# A nanobody against a Mur ligase domain: mutations at the interface

The target is a Mur ligase C-terminal domain-containing protein from Bacteria, and the sequence shown may be one domain of it.

Target sequence: MVAAISIALSVGVSLEDALTAAAAAAPVEGRLQRVGEGDDVAVVIDYAHTPDALERALAALIESKRNGAVWVVFGCGGDRDKGKRPEMGRIACRLADRVVVTSDNPRTEKPEQIVEDILRGCEDGSPLVEIDRAAAIAMAVAAAEQGDTVLIAGKGHEDYQEIQGARLPFSDLAHATESLSLRRAA

Starting nanobody sequence: DVQLQESGGGSVQAGGSLTLSCTASGLISNIIMIGWYRQAPGKERELIATIFARGQIIYKDSVQGRFIITRDNTGDNTKSTVTLQMNRLKPEDTAVYYCNTELRRRRRSTWGQGTRVTVSS

Folding the sequences together gives this model.
């Protein structure tokens, strides 16, 4: 953000225009969207689906937390780069206090195989596995203690899961919102 | 710092019922959730039912409506018992059943030997 603004100013773009462009670009990548308001846990949705993006998102949350644990709920896409899967697992298990591995868009692959690939990167961690993404979100939000932060990574504002050639309705935001509501009632 | 013991397995005909028990002892105040898992022959261990310290319960779809998890926190602060009532059992429920916990500070209890459930058609 700051580097992009500095470059724009050096080529004569006005500060106002540079800030407008950065704000428009920021919602597409690396945006950490807070879900809910006034809850005793922080739930954050992000588009991070690469090792570098996940590391940056987790590092930012770790730096900003007070004394709670950082959870990550994530999966990897099927029919996509398989090589990143162990690295995603390594980063999650190294940086987060709690890890829930779930589905993203399994496409034509078996979700279990994608999870197995992710788990190979988690040397000494003990991730929870829940392939049903809605249940994974519910689990993390229910188990989180006051002051914890839950990162739900990979889909951002995407409103579907792609499973065996079909796009089925699914929203991280909707499920996180419902899970926070259930947590308040408990 | 938390020890778990599973019990209650056995053989039953399809349509029957069994109750499994998981007794947790030690520093049970560190428990944030207790899960029931199962491992069928040749399959990965899967989480099927969870009860959280805050009282919420989550079931896997394959057992929803048939299995009931409950927790009995006795006045003895050193023990907690979690049961899994399994109704309308099917042959595909045949597995070794385990309980395990998530604990504070990124810890999990060790896996026990489990308790075997066999459902005959």
């Amino acid at each position: 953000m700051v580097a992009a603004i500095s470059i724009a100013l050096s080529v004569g773009v006005s500060l106002e225009d540079a800030l407008t462009a950065a704000a428009a670009a920021a919602p597409v990548e690396g945006r950490l969207q807070r879900v809910g308001e006034g809850d005793d846990v922080a739930v954050v949705i992000d588009y991070a689906h690469t090792p570098d993006a996940l590391e940056r998102a987790l590092a930012a949350l770790i730096e900003s937390k007070r004394n709670g644990a950082v959870w990550v709920v994530f999966g990897c896409g099927g029919d996509r780069d398989k090589g990143k899967r162990p690295e995603m697992g390594r980063i999650a298990c190294r940086l987060a206090d709690r890890v829930v591995v779930t589905s993203d868009n399994p496409r034509t692959e078996k979700p279990e195989q994608i999870v197995e690939d992710i788990l190979r990167g988690c040397e000494d961690g003990s991730p929870l596995v829940e392939i049903d993404r809605a249940a994974a979100i519910a689990m993390a939000v229910a188990a989180a203690e006051q002051g914890d932060t839950v990162l739900i990574a990979g889909k951002g504002h995407e409103d579907y899961q792609e499973i065996q050639g079909a796009r089925l309705p699914f929203s991280d935001l909707a499920h996180a919102t419902e899970s926070l509501s259930l947590r308040r009632a408990a | 710092d938390v020890q778990l013991q599973e019990s209650g397995g056995g053989s039953v005909q399809a349509g029957g019922s069994l109750t499994l028990s998981c007794t947790a002892s030690g520093l049970i105040s560190n428990i944030i959730m207790i899960g029931w898992y199962r491992q069928a022959p040749g399959k990965e261990r899967e989480l099927i039912a969870t009860i959280f310290a805050r009282g919420q319960i989550i079931y896997k779809d394959s057992v929803q409506g048939r299995f009931i998890i409950t927790r009995d926190n006795t006045g003895d602060n050193t023990k907690s018992t979690v049961t899994l009532q399994m109704n309308r059992l099917k042959p595909e429920d045949t597995a070794v059943y385990y309980c395990n916990t998530e604990l504070r500070r990124r810890r999990r209890s060790t896996w026990g030997q489990g308790t075997r459930v066999t459902v005959s058609s």

Everything here is computed: a prediction model supplies both the structures and the verdict on each design, and no assay has tested any of them.

## F52M

Number the residues sequentially along each chain. F52 lies in the nanobody's CDR2, where its ring rests against M139, A142 and A143 on a target helix. Does methionine, also greasy but flexible and without a ring, serve as well there?

Predicted binding is reduced, so the starting design remains the best so far. The model offers no pose for M52 that can be trusted, which leaves its new contacts unknown. One inference is that the flat aromatic ring suits this patch better than a flexible chain.

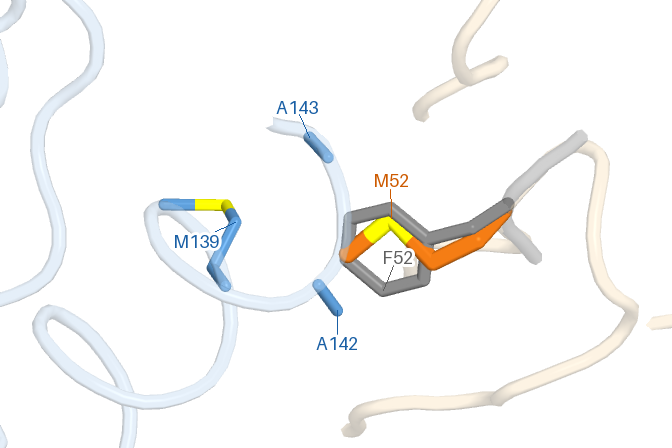
F52M in close-up, with the old side chain in gray, the new one in orange and the target's M139, A142 and A143 in blue. Only one of the repeated predictions is pictured each time, with dashes for its possible hydrogen bonds; the discussion ignores those that don't recur across predictions.

## R54L

R54, also in CDR2, lies along the target's R183, even though both side chains are positively charged. What if leucine removes the binder's charge?

This design ranks lower than the best so far, which stands unchanged. No reliable pose comes with it. Relieving the like-charge pairing evidently doesn't pay by itself; perhaps the reach of the long arginine matters more than the repulsion costs.

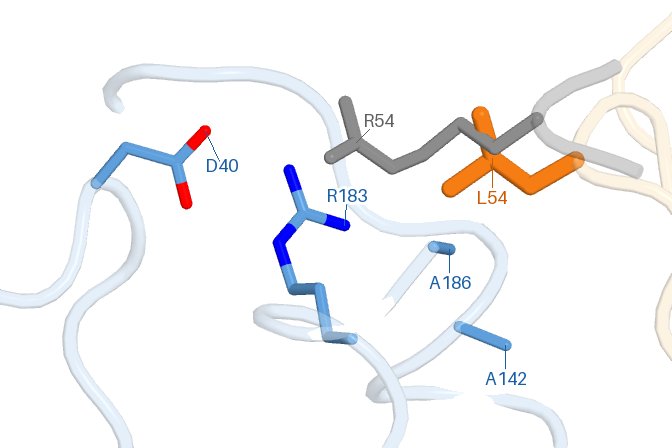
R54L in close-up, with the target's D40, A142, R183 and A186.

## R54E

Now take the same arginine and reverse its charge. Glutamate at position 54 could in principle attract R183 where arginine repels it. Does that help?

Predicted binding is reduced again, and R54 stays. The model is unsure how this variant sits, so no new salt bridge can be claimed. Like leucine, glutamate is shorter than arginine, which fits the idea that length counts here, though that remains an inference.

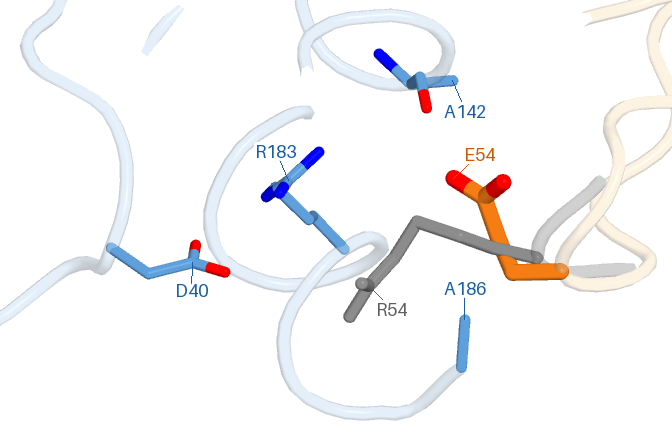
R54E laid onto the earlier design's pose, with the target's D40, A142, R183 and A186.

## F52N

Return to F52 and its greasy neighbors M139, A142 and A143. Asparagine is smaller and polar. How does the design respond?

It ranks lower than the best design so far, which is kept. The pose is too uncertain to read contacts from. A likely reason is that a polar amide gains little from a methionine and two alanines, while the ring's broad nonpolar surface is lost.

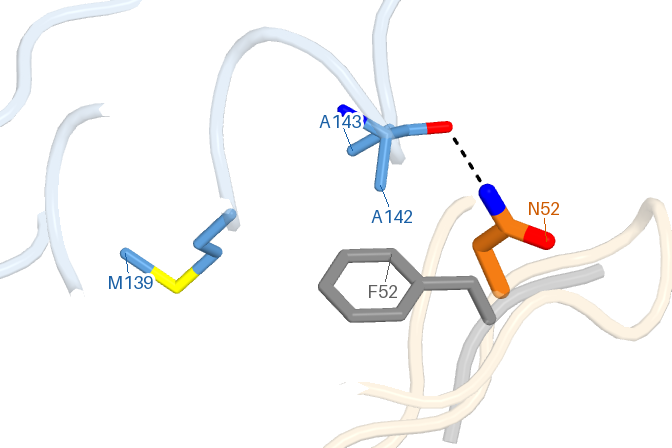
F52N in close-up, with the target's M139, A142 and A143.

## R104G

R104 sits in CDR3, where it forms a salt bridge with the target's E145 and lies against it. Glycine has no side chain at all. What does the interface lose?

Predicted binding is reduced, and R104 is retained. There is no dependable pose to inspect, but the simplest inference is that glycine leaves the negative charge of E145 without a partner.

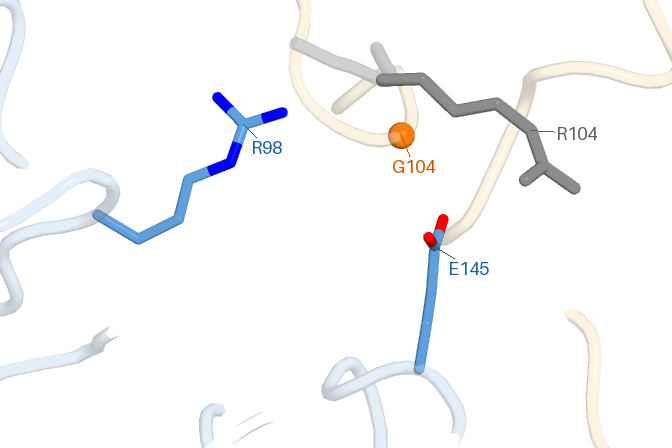
R104G in close-up, with the target's R98 and E145.

## R108G

R108, further along CDR3, hydrogen-bonds through its side chain to the backbone of the target's S126 and also rests on that residue. Glycine must give up both contacts. Is the price worth paying?

Predicted binding is greatly improved, and R108G is carried forward. G108 itself has no lasting contact with the target. Elsewhere, the backbone of R104 gains a hydrogen bond to R98, the like-charge approach of D61 to D132 disappears, and E44 comes near the like-charged E112. These modest shifts don't fully explain so large a gain; possibly the smaller residue lets the loop settle differently.

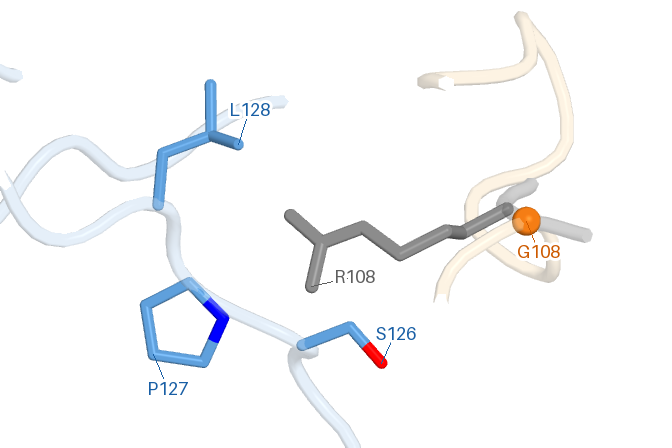
R108G in close-up, with the target's S126, P127 and L128.

## I32L

In the new best design, I32 of CDR1 touches W71 on the target. Leucine has the same number of carbons but branches one position further out. Can so small a mutation matter?

It can: predicted binding is improved, and L32 joins the best design so far. The new side chain touches A143 and E145 as well as W71. CDR3 changes too, as R106 gives up its hydrogen bonds to the backbone of A96 and D97 and its packing against D97, while R107 now bonds to the backbone of C93 and lies against that residue. Leucine's different shape probably accounts for the wider contact at position 32.

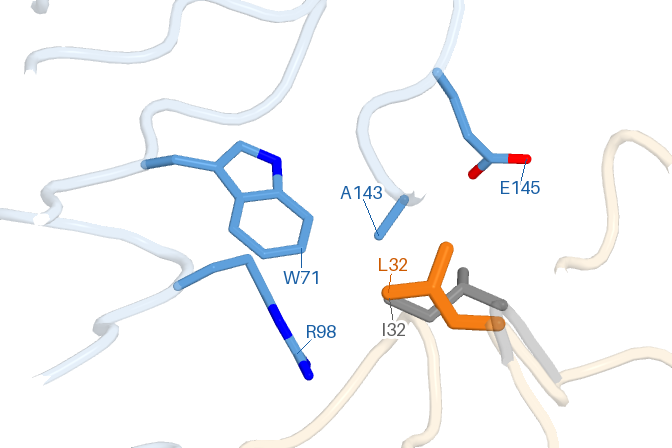
I32L in close-up, with the target's W71, R98, A143 and E145.

## Q56V

Q56 in CDR2 lies against two small target residues, A142 and A186. Valine is nonpolar, as they are. Is it the better match?

Predicted binding is greatly reduced, so glutamine stays. V56 still touches both alanines. Nearby, R54 loses its hydrogen bond to the backbone of A142 and forms a salt bridge with D40 instead. The contacts alone don't account for the size of the fall.

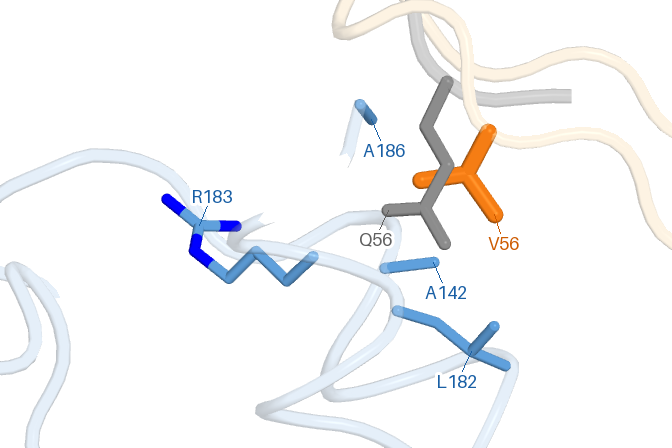
Q56V in close-up, with the target's A142, L182, R183 and A186.

## Q56V + R106K + S109L

This design repeats Q56V and adds two CDR3 mutations. R106 makes only slight contact with the target's R98, and S109 has no lasting contact. Lysine at 106 keeps the positive charge, while leucine at 109 adds greasy bulk. Do the additions change the picture?

The design ranks far lower than the best so far, which carries none of the three. Its pose can't be trusted. Q56V alone already produces a large drop, so this result says little about R106K or S109L individually.

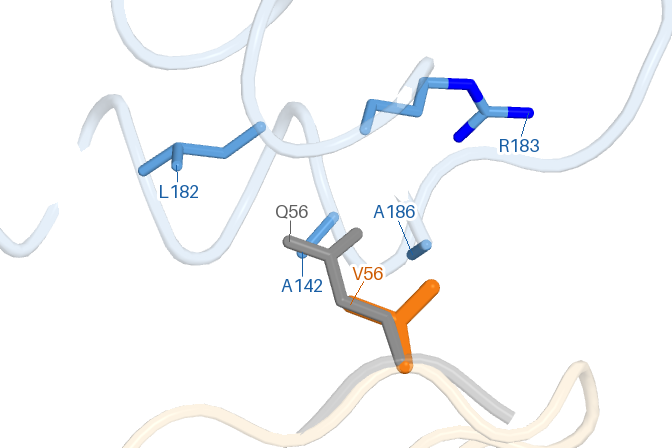
Q56V from this design laid onto the earlier design's pose, with the target's A142, L182, R183 and A186.

## R104Y

At R104, the salt bridge to E145 is still in place. Tyrosine brings a large ring and a hydroxyl group but no positive charge. Can bulk stand in for charge?

Predicted binding falls a long way, and arginine is kept. The model doesn't settle on a believable pose. As with glycine, the charge opposite E145 is gone, and the ring apparently doesn't make up for it.

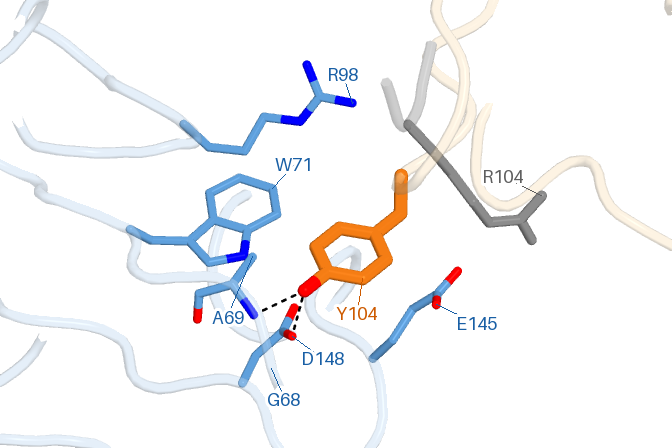
R104Y in close-up, with the target's G68, A69, W71, R98, E145 and D148.

## Q56E

Glutamate is almost the same size as glutamine, but it carries a negative charge. With Q56 resting on A142 and A186, is the amide itself important?

The design ranks far lower, and Q56 remains. No firm pose supports a detailed explanation. Valine and glutamate differ greatly from each other, but both lack the neutral amide, so that group may be what this position needs.

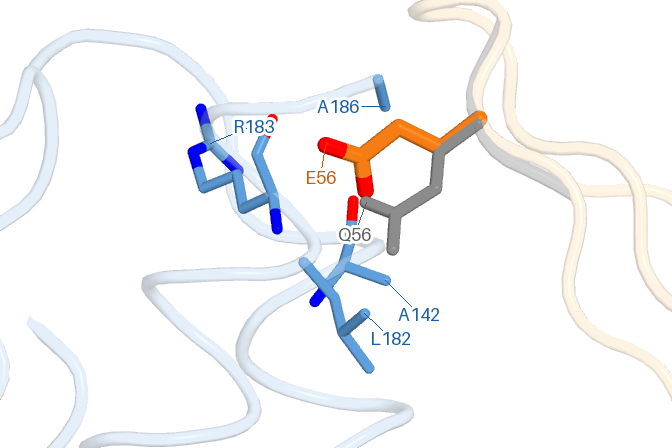
Q56E laid onto the earlier design's pose, with the target's A142, L182, R183 and A186.

## I28V + L103P + R106K

Three mutations arrive together. I28 in CDR1 has no steady contact with the target. In CDR3, the backbone of L103 hydrogen-bonds to R98, and R106 only grazes that same residue. Valine trims 28, proline stiffens 103, and lysine keeps the charge at 106. What is the combined effect?

Predicted binding is improved, and all three mutations are carried forward. Yet the listed contacts look the same: V28 still has none, the backbone of P103 keeps its bond to R98, and K106 makes only slight contact there. A stiffer loop is one possible reason, but no design separates the three, so none can take the credit.

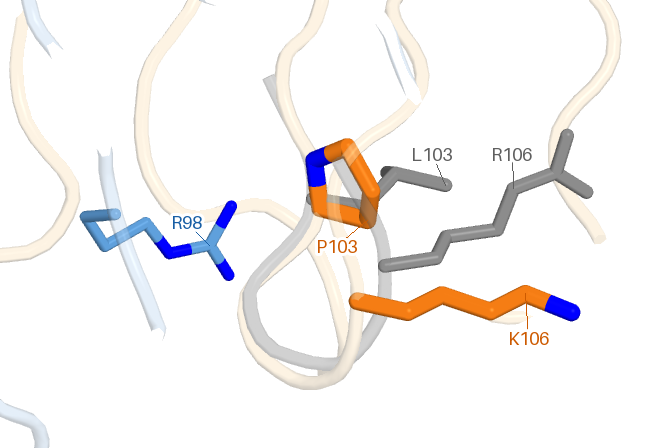
L103P and R106K in close-up, with the target's R98.

## R104L

In the current best, R104 bonds to R98 through its backbone, while its side chain pairs with E145 and lies against it. Leucine keeps some bulk but is uncharged. Is that enough?

It isn't, according to the model: the design ranks far lower, and R104 stays. The placement of L104 is uncertain. Glycine, tyrosine and leucine vary widely in size, but all lack a positive charge, which points to the pairing with E145 as the likely need.

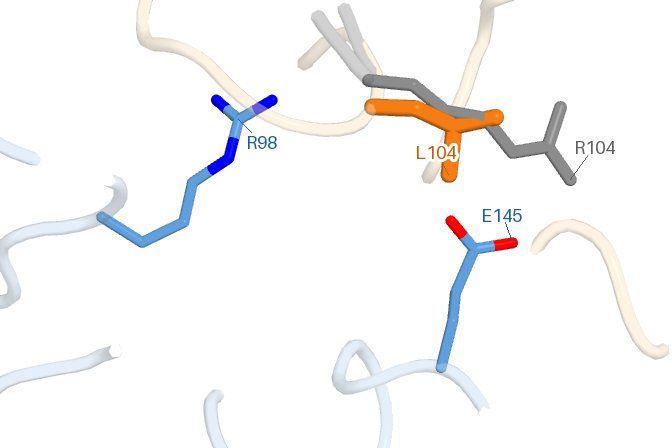
R104L laid onto the earlier design's pose, with the target's R98 and E145.

## R54L + E102D + P103T

R54 now hydrogen-bonds to the backbone of A142 as well as lying along R183. E102 in CDR3 forms a salt bridge with R98 and touches L128, and the backbone of P103 bonds to R98. The mutations bring in leucine, the shorter acid aspartate, and threonine. How does the trio fare?

Predicted binding is greatly reduced, and the best design so far keeps all three original residues. The model commits to no clear pose. R54L also lowers the ranking by itself in the starting design, so it may contribute here, but the shares of E102D and P103T can't be separated.

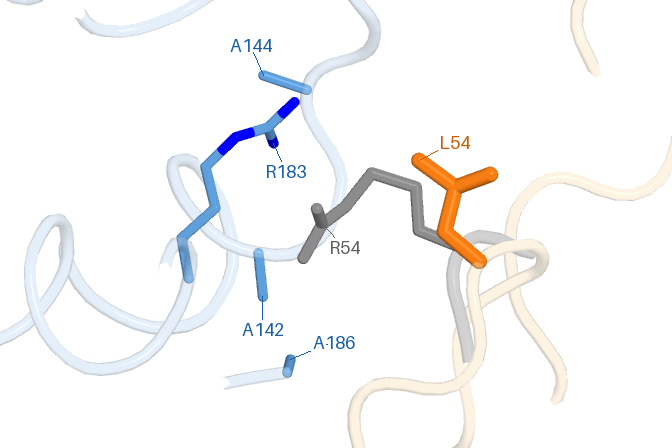
R54L from this design laid onto the earlier design's pose, with the target's A142, A144, R183 and A186.

## F52A + I58T + R107P

F52 still covers M139, A142 and A143, and its CDR2 neighbor I58 touches A138. In CDR3, the side chain of R107 hydrogen-bonds to the backbone of C93, A96, D97, D124 and G125, and also rests on C93 and G125. What follows from alanine, threonine and proline at these positions?

The design ranks far lower, and none of the three mutations is kept. A52 touches only A143, T58 moves to M139, and P107 has no lasting contact. The disturbance spreads: L32 exchanges A143 for R98, R54 loses its bond to A142, and Q56 loses A186. Proline can't replace arginine's side-chain hydrogen bonds, a plausible part of the loss, although the mutations aren't tested separately.

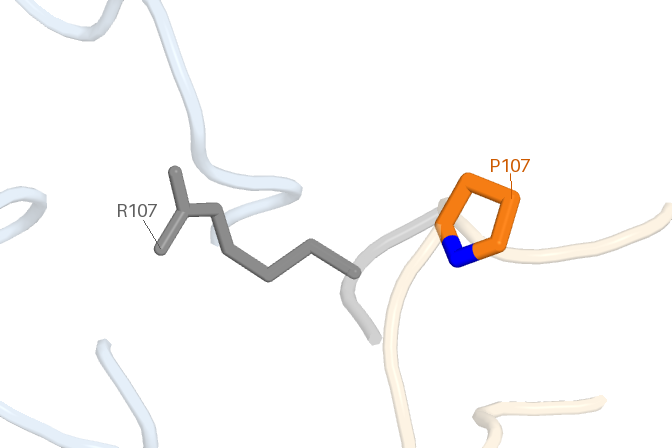
R107P with the old binder laid onto the new pose, where no target residue is close enough to be drawn.

## L32V

L32 reaches W71, A143 and E145. Valine is also nonpolar but one carbon shorter. Does the site tolerate the trim?

Predicted binding drops sharply, so leucine is retained. With no convincing pose, the lost contacts can't be listed. Valine's shorter reach is the likely problem.

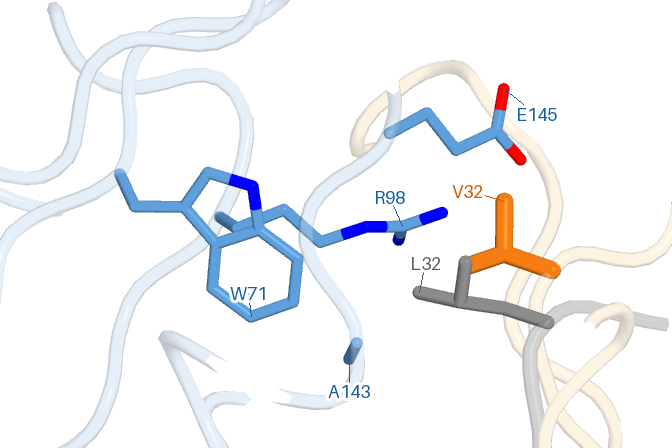
L32V in close-up, with the target's W71, R98, A143 and E145.

## F52I

Isoleucine at position 52 is nonpolar and fairly bulky, but it has no ring. Can it cover M139, A142 and A143 as phenylalanine does?

The design ranks lower, and F52 stays. I52 keeps the two alanines but loses M139. Around it, I58 trades A138 for M139, M33 gains A143, and R107 no longer rests on G125. The smaller, non-aromatic side chain probably covers the patch less completely.

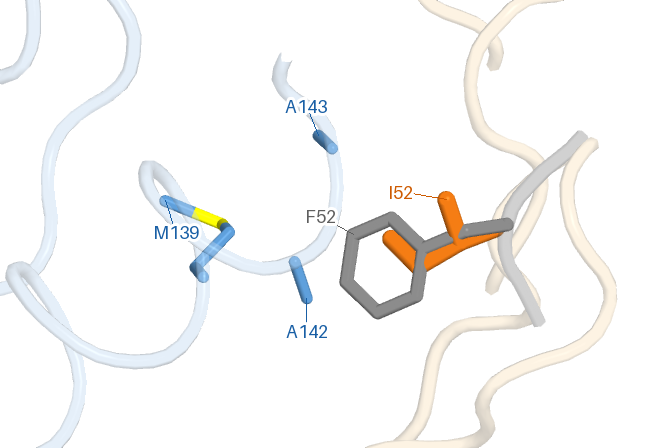
F52I in close-up, with the target's M139, A142 and A143.

## The best design overall

The best design overall carries I28V, I32L, L103P, R106K and R108G, and its predicted binding is greatly improved over the start.

Final nanobody sequence: DVQLQESGGGSVQAGGSLTLSCTASGLVSNILMIGWYRQAPGKERELIATIFARGQIIYKDSVQGRFIITRDNTGDNTKSTVTLQMNRLKPEDTAVYYCNTEPRRKRGSTWGQGTRVTVSS

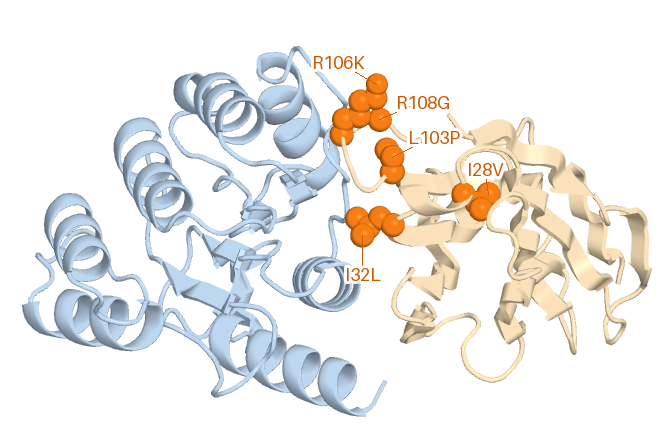
The whole final complex, with the target in pale blue, the binder in pale orange and the side chains that differ from the start as orange spheres.

## What this target wants from a binder

The predictions favor a greasy, aromatic CDR2 contact on the helix at M139, A142 and A143. Phenylalanine at 52 outranks methionine, asparagine and isoleucine, so avoid polar or ringless replacements. Beside it, they favor arginine at 54 over leucine or glutamate, despite the nearby R183, and glutamine at 56 over valine or glutamate, though the contacts explain that preference poorly.

In CDR1, leucine at 32 is favored over isoleucine and valine, which suggests that both shape and reach matter near W71, A143 and E145.

In CDR3, the clearest need is a positive charge at 104 facing E145; glycine, tyrosine and leucine all rank lower. Arginine at 107 makes many hydrogen bonds to the target's backbone, and E102 pairs with R98. Both look worth keeping, but they are changed only alongside other residues, so their individual value is unproven. Glycine is strongly favored over arginine at 108, a reminder that a visible contact isn't always a helpful one. The gain from valine at 28, proline at 103 and lysine at 106 belongs to the group until each is tested alone.